Biochemist: What surface of the target does the binder cover?

Structural biologist: A mostly helical face, with adjoining loops, on a DUF982 domain-containing protein from Hyphomicrobiales. All structures and binding effects here are computed predictions, not measurements.

Biochemist: The target sequence is: MDFTPNVWIKDGDFSLREVVSVPDAAEFLEAWPHDRRSPFFYLAENAMQAAINGSIPVEEAREAFETFCTEAGILADEAPKD

The starting antibody Fv is: VH: QVQLQESGPGLVKPSETLSLTCTVSGFSLTSFAVHWVRQAPGKGLEWLGVIWNKDYTDYNTPFTSRLTISVDTSKNQFSLKLSSVTAADTAVYYCARDLLGAFDHWGQGTLVTVSS VL: EIVLTQSPDFQSVTPKEKVTITCRASQSVRIFLHWYQQKPDQSPKLLIKHASTLQSGIPSRFSGSGSGTDFTLTINSLEAEDAATYYCQQGWDTPYTFGQGTKLEIK

Predicted starting complex, target first:
Amino acid sequence: MDFTPNVWIKDGDFSLREVVSVPDAAEFLEAWPHDRRSPFFYLAENAMQAAINGSIPVEEAREAFETFCTEAGILADEAPKD
Amino acid sequence: QVQLQESGPGLVKPSETLSLTCTVSGFSLTSFAVHWVRQAPGKGLEWLGVIWNKDYTDYNTPFTSRLTISVDTSKNQFSLKLSSVTAADTAVYYCARDLLGAFDHWGQGTLVTVSS
Amino acid sequence: EIVLTQSPDFQSVTPKEKVTITCRASQSVRIFLHWYQQKPDQSPKLLIKHASTLQSGIPSRFSGSGSGTDFTLTINSLEAEDAATYYCQQGWDTPYTFGQGTKLEIK
């Protein structure tokens, strides 16, 4: 259930994290602080489960996760250059 | 196949509580959120609220004191209670499935009339 | 609360012609603007999701465009069965909101 392309997120001020699959995104979401869980958090969490059970394609789950990351202010444009 | 179906009494007396059930099939309530939307006769669509999970709900501002939305995942049922109803609450009530902010499937709707 | 304003409220249109309906949001909703068709005594039906994505089973004469605050639904070559009321809806922020509706009649 691999993302294509991967989703890059900010992990602190100077580092990035690569999220590569539906299970990887689900693990990230489970660790997300409870007091910061917005509608897009719940939509992304649901989309991961829906992709796991085959109700939606992985591409739609990826879009839900990327949208959550955008709303949360953690989406990075792409892999770090250096 | 994805289906949603609203049920409940069609007539409710003023000041009483309107109580509706949405029964779903073809998908899990742990995989999609279900919302309530209503439409007064001849009027537009009005979003009422959502239960994101058993611990977190969002209600439209005018309804925060009167509306309770709940879920029974063992029965695939999603419930709405609206207390202290008036004639202004006469409407067709819909449940709808949320796919990343869009309502991709709707129930047929159930008309609730508030009348003495 | 994000207010959606549709234009026009009502339009009478000749078959086979192009119809354009606009929706303006009071704040950016990015691409989370969706379009529905509702015929009398029926539930709304999703036509376009996320500004421009055609829902499965919807005829290709329907299309959507826009992002941010300004959105357009286009019906290329109107058919008689397209007589209905059309709503935009934003799914960016709760409370989710709908436009006031645009009624299309066939002339």

H: and L: mark its heavy and light chains, each numbered sequentially; target residues have no prefix. Assume H:Ser31Gly and H:Asn53Ser are introduced. Is binding predicted to drop?

Structural biologist: H:Ser31 in CDR-H1 touches Ala50 and hydrogen-bonds to Asn53, while H:Asn53 in CDR-H2 grazes Tyr42. No, binding is predicted to stay about level, so the start remains the working design. Glycine only brushes the helix, the new serine has no lasting contact, and H:Phe32 loses Ala50 and Ser55. The contacts don't explain why this costs so little.

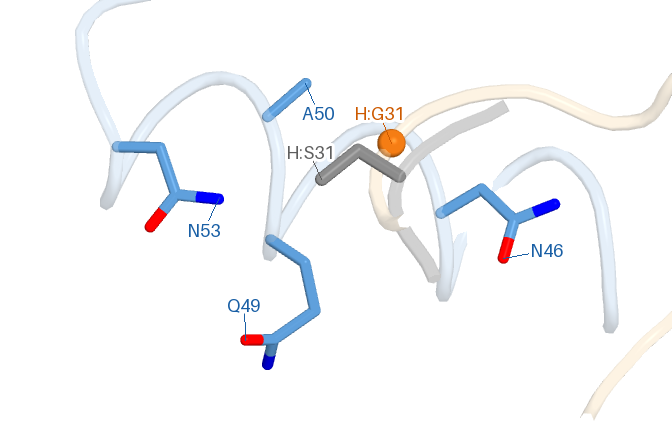
H:Ser31Gly, with the old residue gray, the new one orange, and target residues Asn46, Gln49, Ala50 and Asn53 blue. Throughout, dashed lines are the polar contacts of just the one model drawn; the description keeps to bonds found in a majority of the models.

Biochemist: Weaker or stronger in the prediction: the binder with H:Asp98Leu and L:Trp92Phe?

Structural biologist: H:Asp98 in CDR-H3 rests against Leu43, and L:Trp92 in CDR-L3 against Phe40 and Glu71. Predicted binding is far weaker. The antibody can't be placed reliably, so I can't say whether the lost charge or the smaller ring matters more.

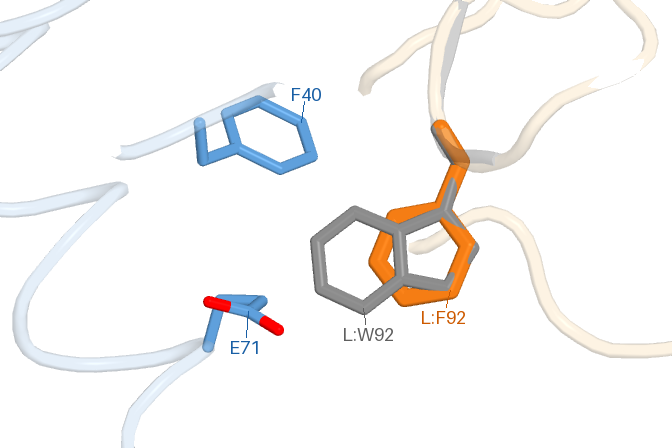
L:Trp92Phe overlaid on the earlier pose, beside Phe40 and Glu71.

Biochemist: If the binder carried H:Asp58Ile and H:Leu100Ile, would predicted binding get stronger?

Structural biologist: H:Asp58 in CDR-H2 just reaches Pro39, while H:Leu100 in CDR-H3 nestles among Phe40, Leu43, Glu63, Ala64 and Thr67. No, it is expected to weaken sharply, with no dependable binding geometry. Isoleucine branches nearer the backbone and may fit that niche poorly, though either mutation could be responsible.

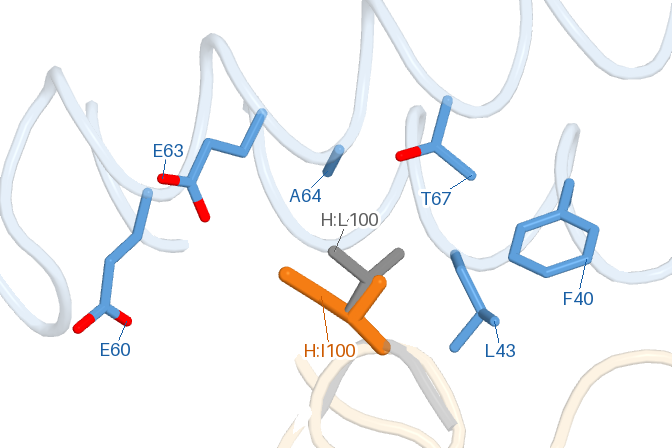
H:Leu100Ile overlaid on the earlier pose, among Phe40, Leu43, Glu63, Ala64 and Thr67.

Biochemist: Assume H:Phe32Trp and H:Tyr56Leu go in. Is binding predicted to drop?

Structural biologist: H:Phe32 in CDR-H1 lies against Ala50, Ser55 and Ile56, and H:Tyr56 in CDR-H2 against Tyr42. Yes, it is predicted to drop steeply, and the new contacts are uncertain. Tryptophan may be too bulky, or Tyr42 may need its aromatic partner.

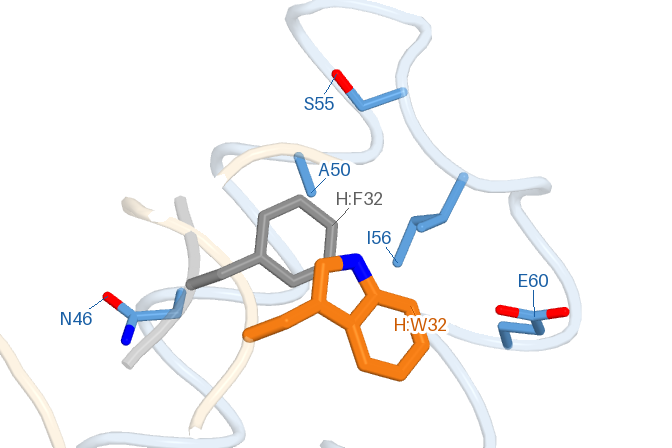
H:Phe32Trp with Asn46, Ala50, Ser55, Ile56 and Glu60.

Biochemist: Is the variant with only H:Phe32Asn predicted to be weaker or stronger?

Structural biologist: That removes the same ring from Ala50, Ser55 and Ile56. Modelled binding is weaker. Asparagine finds no stable contact, and neighbouring H:Ser31 loses its hydrogen bond to Asn53. A small polar group probably can't cover this largely nonpolar patch or steady the loop.

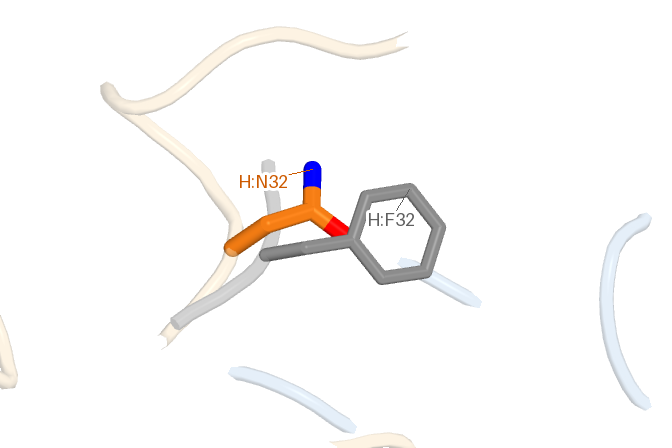
H:Phe32Asn, with the old binder overlaid on the new pose and no target residue near enough to draw.

Biochemist: With H:Asp98Trp and L:Arg30His, would computed binding get stronger?

Structural biologist: H:Asp98 meets Leu43, and L:Arg30 in CDR-L1 skims Thr70. No, computed binding is much weaker, with no trustworthy placement. Both variants that put a larger hydrophobic residue at H:Asp98 fare badly, suggesting a need for something small or polar, but each carries a second mutation.

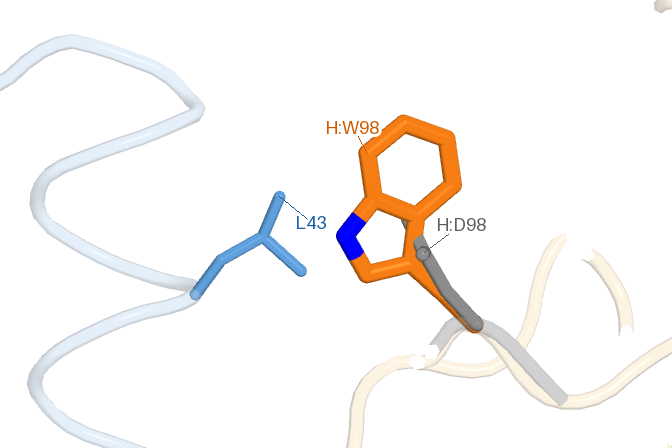
H:Asp98Trp overlaid on the earlier pose, beside Leu43.

Biochemist: Assume L:Phe32Tyr and L:Tyr96Asp are introduced. Does predicted binding fall?

Structural biologist: L:Phe32 in CDR-L1 sits against Phe40 and Thr67, and L:Tyr96 in CDR-L3 lightly touches Leu43. Yes, it is predicted to fall a long way, leaving the arrangement unresolved. Both mutations add polarity near hydrophobic target residues, where burying a hydroxyl or a charge may be costly.

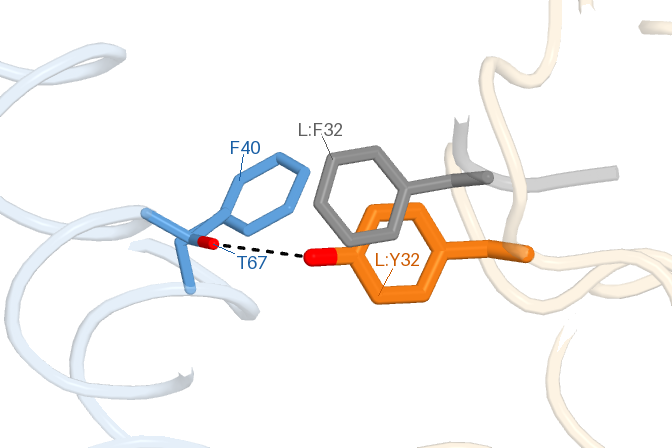
L:Phe32Tyr beside Phe40 and Thr67.

Biochemist: Weaker or stronger, as modelled: the binder with L:Gly91Ser?

Structural biologist: L:Gly91 in CDR-L3 grazes Phe40. Predicted binding is stronger, and this becomes the working design. Serine also only grazes Phe40. Elsewhere, H:Leu100 gains Glu60, while H:Asp98 loses Leu43 and L:Trp92 loses Glu71. Those shifts offer no clear explanation, though replacing flexible glycine may steady the loop.

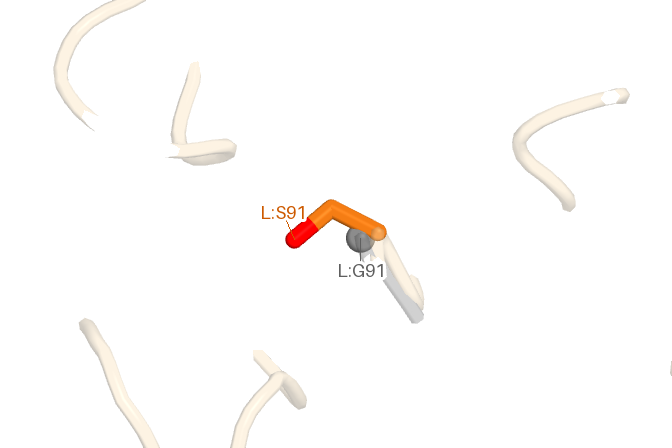
L:Gly91Ser, with no target residue near enough to draw.

Biochemist: If that design also carried H:Thr57Ile and H:Ala102Tyr, would predicted binding strengthen?

Structural biologist: Neither H:Thr57 in CDR-H2 nor H:Ala102 in CDR-H3 consistently touches the target. Yes, it is predicted to strengthen, and both mutations join the working design. The new side chains make no lasting contact either. However, H:Leu100 shifts from Glu60 to Glu63, L:His50 in CDR-L2 gains a hydrogen bond to Glu63, and L:Lys49 loses a salt bridge with Glu60. The benefit seems indirect, perhaps through loop positioning, and can't be assigned to either mutation.

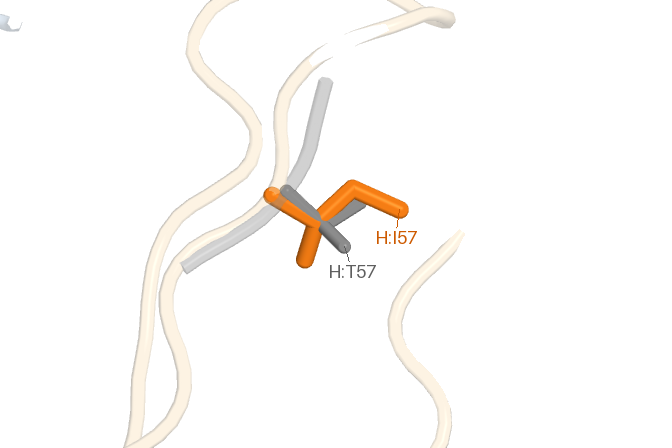
H:Thr57Ile, with no target residue close enough to show.

Biochemist: Assume L:Lys49His is added. Is binding predicted to drop?

Structural biologist: This framework lysine now only brushes Glu60. Yes, a drop is predicted. Histidine has no steady hold on the target, and adjacent L:His50 loses its hydrogen bond to Glu63. A long, positive side chain probably suits this acidic edge better than a shorter, mostly neutral ring.

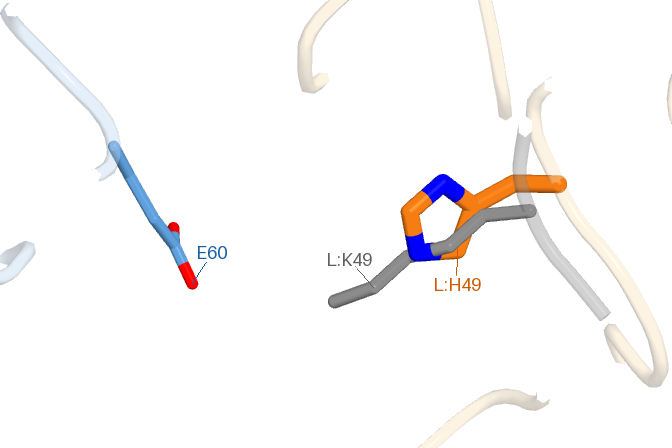
L:Lys49His beside Glu60.

Biochemist: Is the variant with H:Ser31Asp and H:Trp52Tyr expected to be weaker or stronger?

Structural biologist: H:Ser31 now touches Gln49 and Ala50 and hydrogen-bonds to Asn53. H:Trp52 in CDR-H2 covers Pro39, Tyr42 and Leu43. Weaker, by prediction. Both replacements keep those partners, so the contacts don't account for it. Aspartate may be costly to strip of water, or tyrosine may cover less hydrophobic surface.

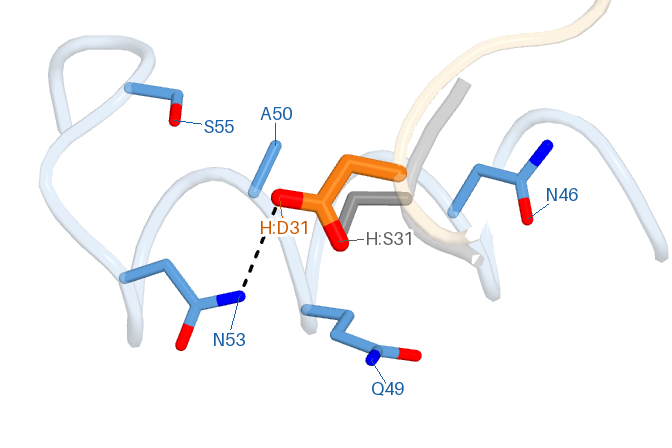
H:Ser31Asp with Asn46, Gln49, Ala50, Asn53 and Ser55.

Biochemist: If the binder carried L:Tyr96Met, would modelled binding get stronger?

Structural biologist: L:Tyr96 still makes only glancing contact with Leu43. No, it is predicted to weaken greatly. Methionine loses that touch, which seems too little to explain the effect. The variant with aspartate here also fares badly, so the ring may support the loops where the heavy and light chains meet.

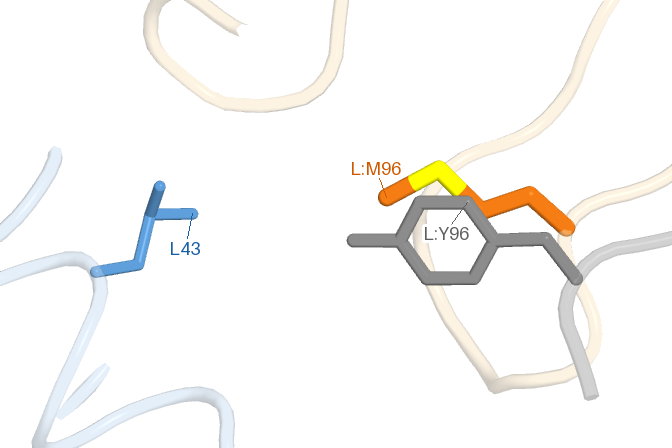
L:Tyr96Met beside Leu43.

Biochemist: Assume H:Asn53Ser and L:Arg30Lys are introduced. Does predicted binding drop?

Structural biologist: H:Asn53 now rests against Tyr42, while L:Arg30 has no regular target partner. No, it is predicted to rise, and the working design takes both. Serine keeps the Tyr42 contact and lysine gains none, leaving the improvement unexplained. H:Asn53Ser gives no net gain when paired with H:Ser31Gly, and neither pairing isolates it.

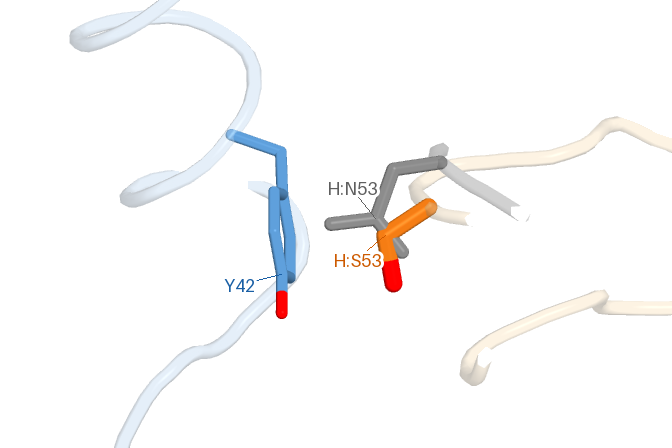
H:Asn53Ser beside Tyr42.

Biochemist: Weaker or stronger in the prediction: H:Phe32Ile with H:Ser53Thr?

Structural biologist: H:Phe32 still covers Ala50, Ser55 and Ile56, and H:Ser53 touches Tyr42. Computed binding is far weaker. Threonine keeps Tyr42, but isoleucine merely skims Asn46. H:Tyr56 loses Ser38 and Pro39, and L:His50 its bond to Glu63, although L:Trp92 regains Glu71. Given the other H:Phe32 variants, losing that ring is the likelier cause, but threonine may contribute.

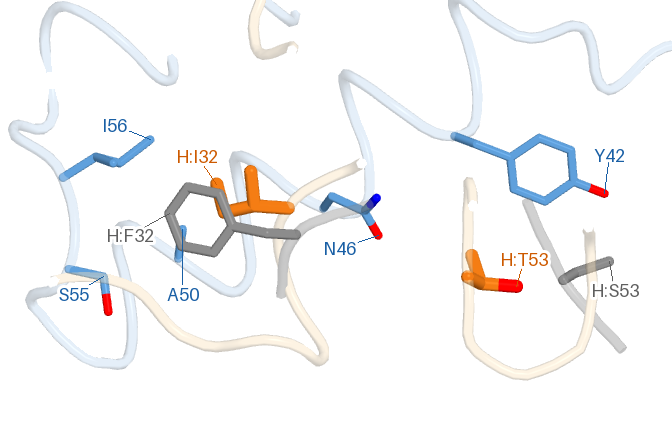
H:Phe32Ile and H:Ser53Thr with Tyr42, Asn46, Ala50, Ser55 and Ile56.

Biochemist: If the binder carried H:Ser31Thr, would predicted binding get stronger?

Structural biologist: H:Ser31 sits against Gln49 and Ala50, hydrogen-bonded to Asn53. No, it is expected to weaken instead. Threonine keeps only Gln49, while L:Trp92 picks up Glu71. With glycine tolerated in one pairing and aspartate disfavored in another, small size may matter more here than the hydrogen bond.

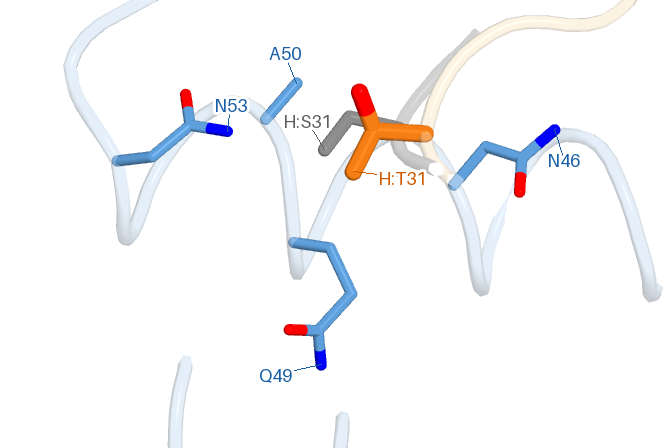
H:Ser31Thr with Asn46, Gln49, Ala50 and Asn53.

Biochemist: Which design comes out best overall?

Structural biologist: The one carrying H:Asn53Ser, H:Thr57Ile, H:Ala102Tyr, L:Arg30Lys and L:Gly91Ser. Its predicted binding is far better than the start's, and its interface is modelled with confidence.

Its sequence is: VH: QVQLQESGPGLVKPSETLSLTCTVSGFSLTSFAVHWVRQAPGKGLEWLGVIWSKDYIDYNTPFTSRLTISVDTSKNQFSLKLSSVTAADTAVYYCARDLLGYFDHWGQGTLVTVSS VL: EIVLTQSPDFQSVTPKEKVTITCRASQSVKIFLHWYQQKPDQSPKLLIKHASTLQSGIPSRFSGSGSGTDFTLTINSLEAEDAATYYCQQSWDTPYTFGQGTKLEIK

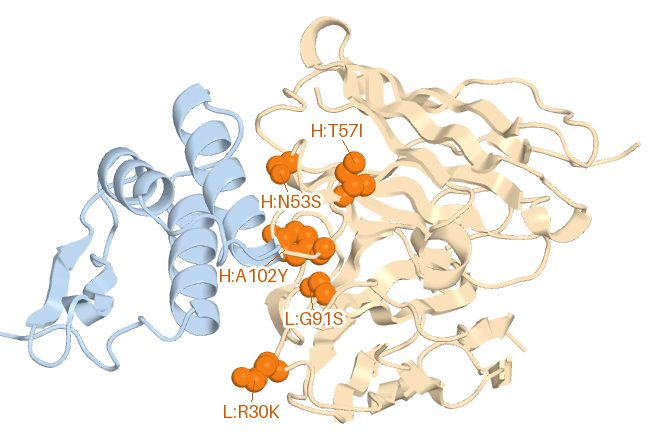
The final complex, with the target pale blue, the binder pale orange, and side chains that differ from the start as orange spheres.

Biochemist: So what does this target want from a binder?

Structural biologist: The predictions favor aromatic cover for its hydrophobic patches: H:Phe32 on Ala50 and Ile56, H:Trp52 and H:Tyr56 around Pro39 and Tyr42, and L:Phe32 and L:Trp92 on Phe40. Of these, only H:Phe32 is tested alone. CDR-H3 adds H:Asp98 against Leu43, H:Leu99 against Ile56, and H:Leu100 against Glu63 and Ala64. At the polar edges, they favor small H:Ser31 by Asn53, and L:His50 bonded to Glu63 with L:Lys49 beside it.

They disfavor replacing H:Phe32 or L:Tyr96, enlarging H:Ser31 and, less certainly, adding bulk at H:Asp98 or changing the branching of H:Leu100. The predicted gains come from keeping the main contact residues and changing loop positions around them that touch the target little or not at all.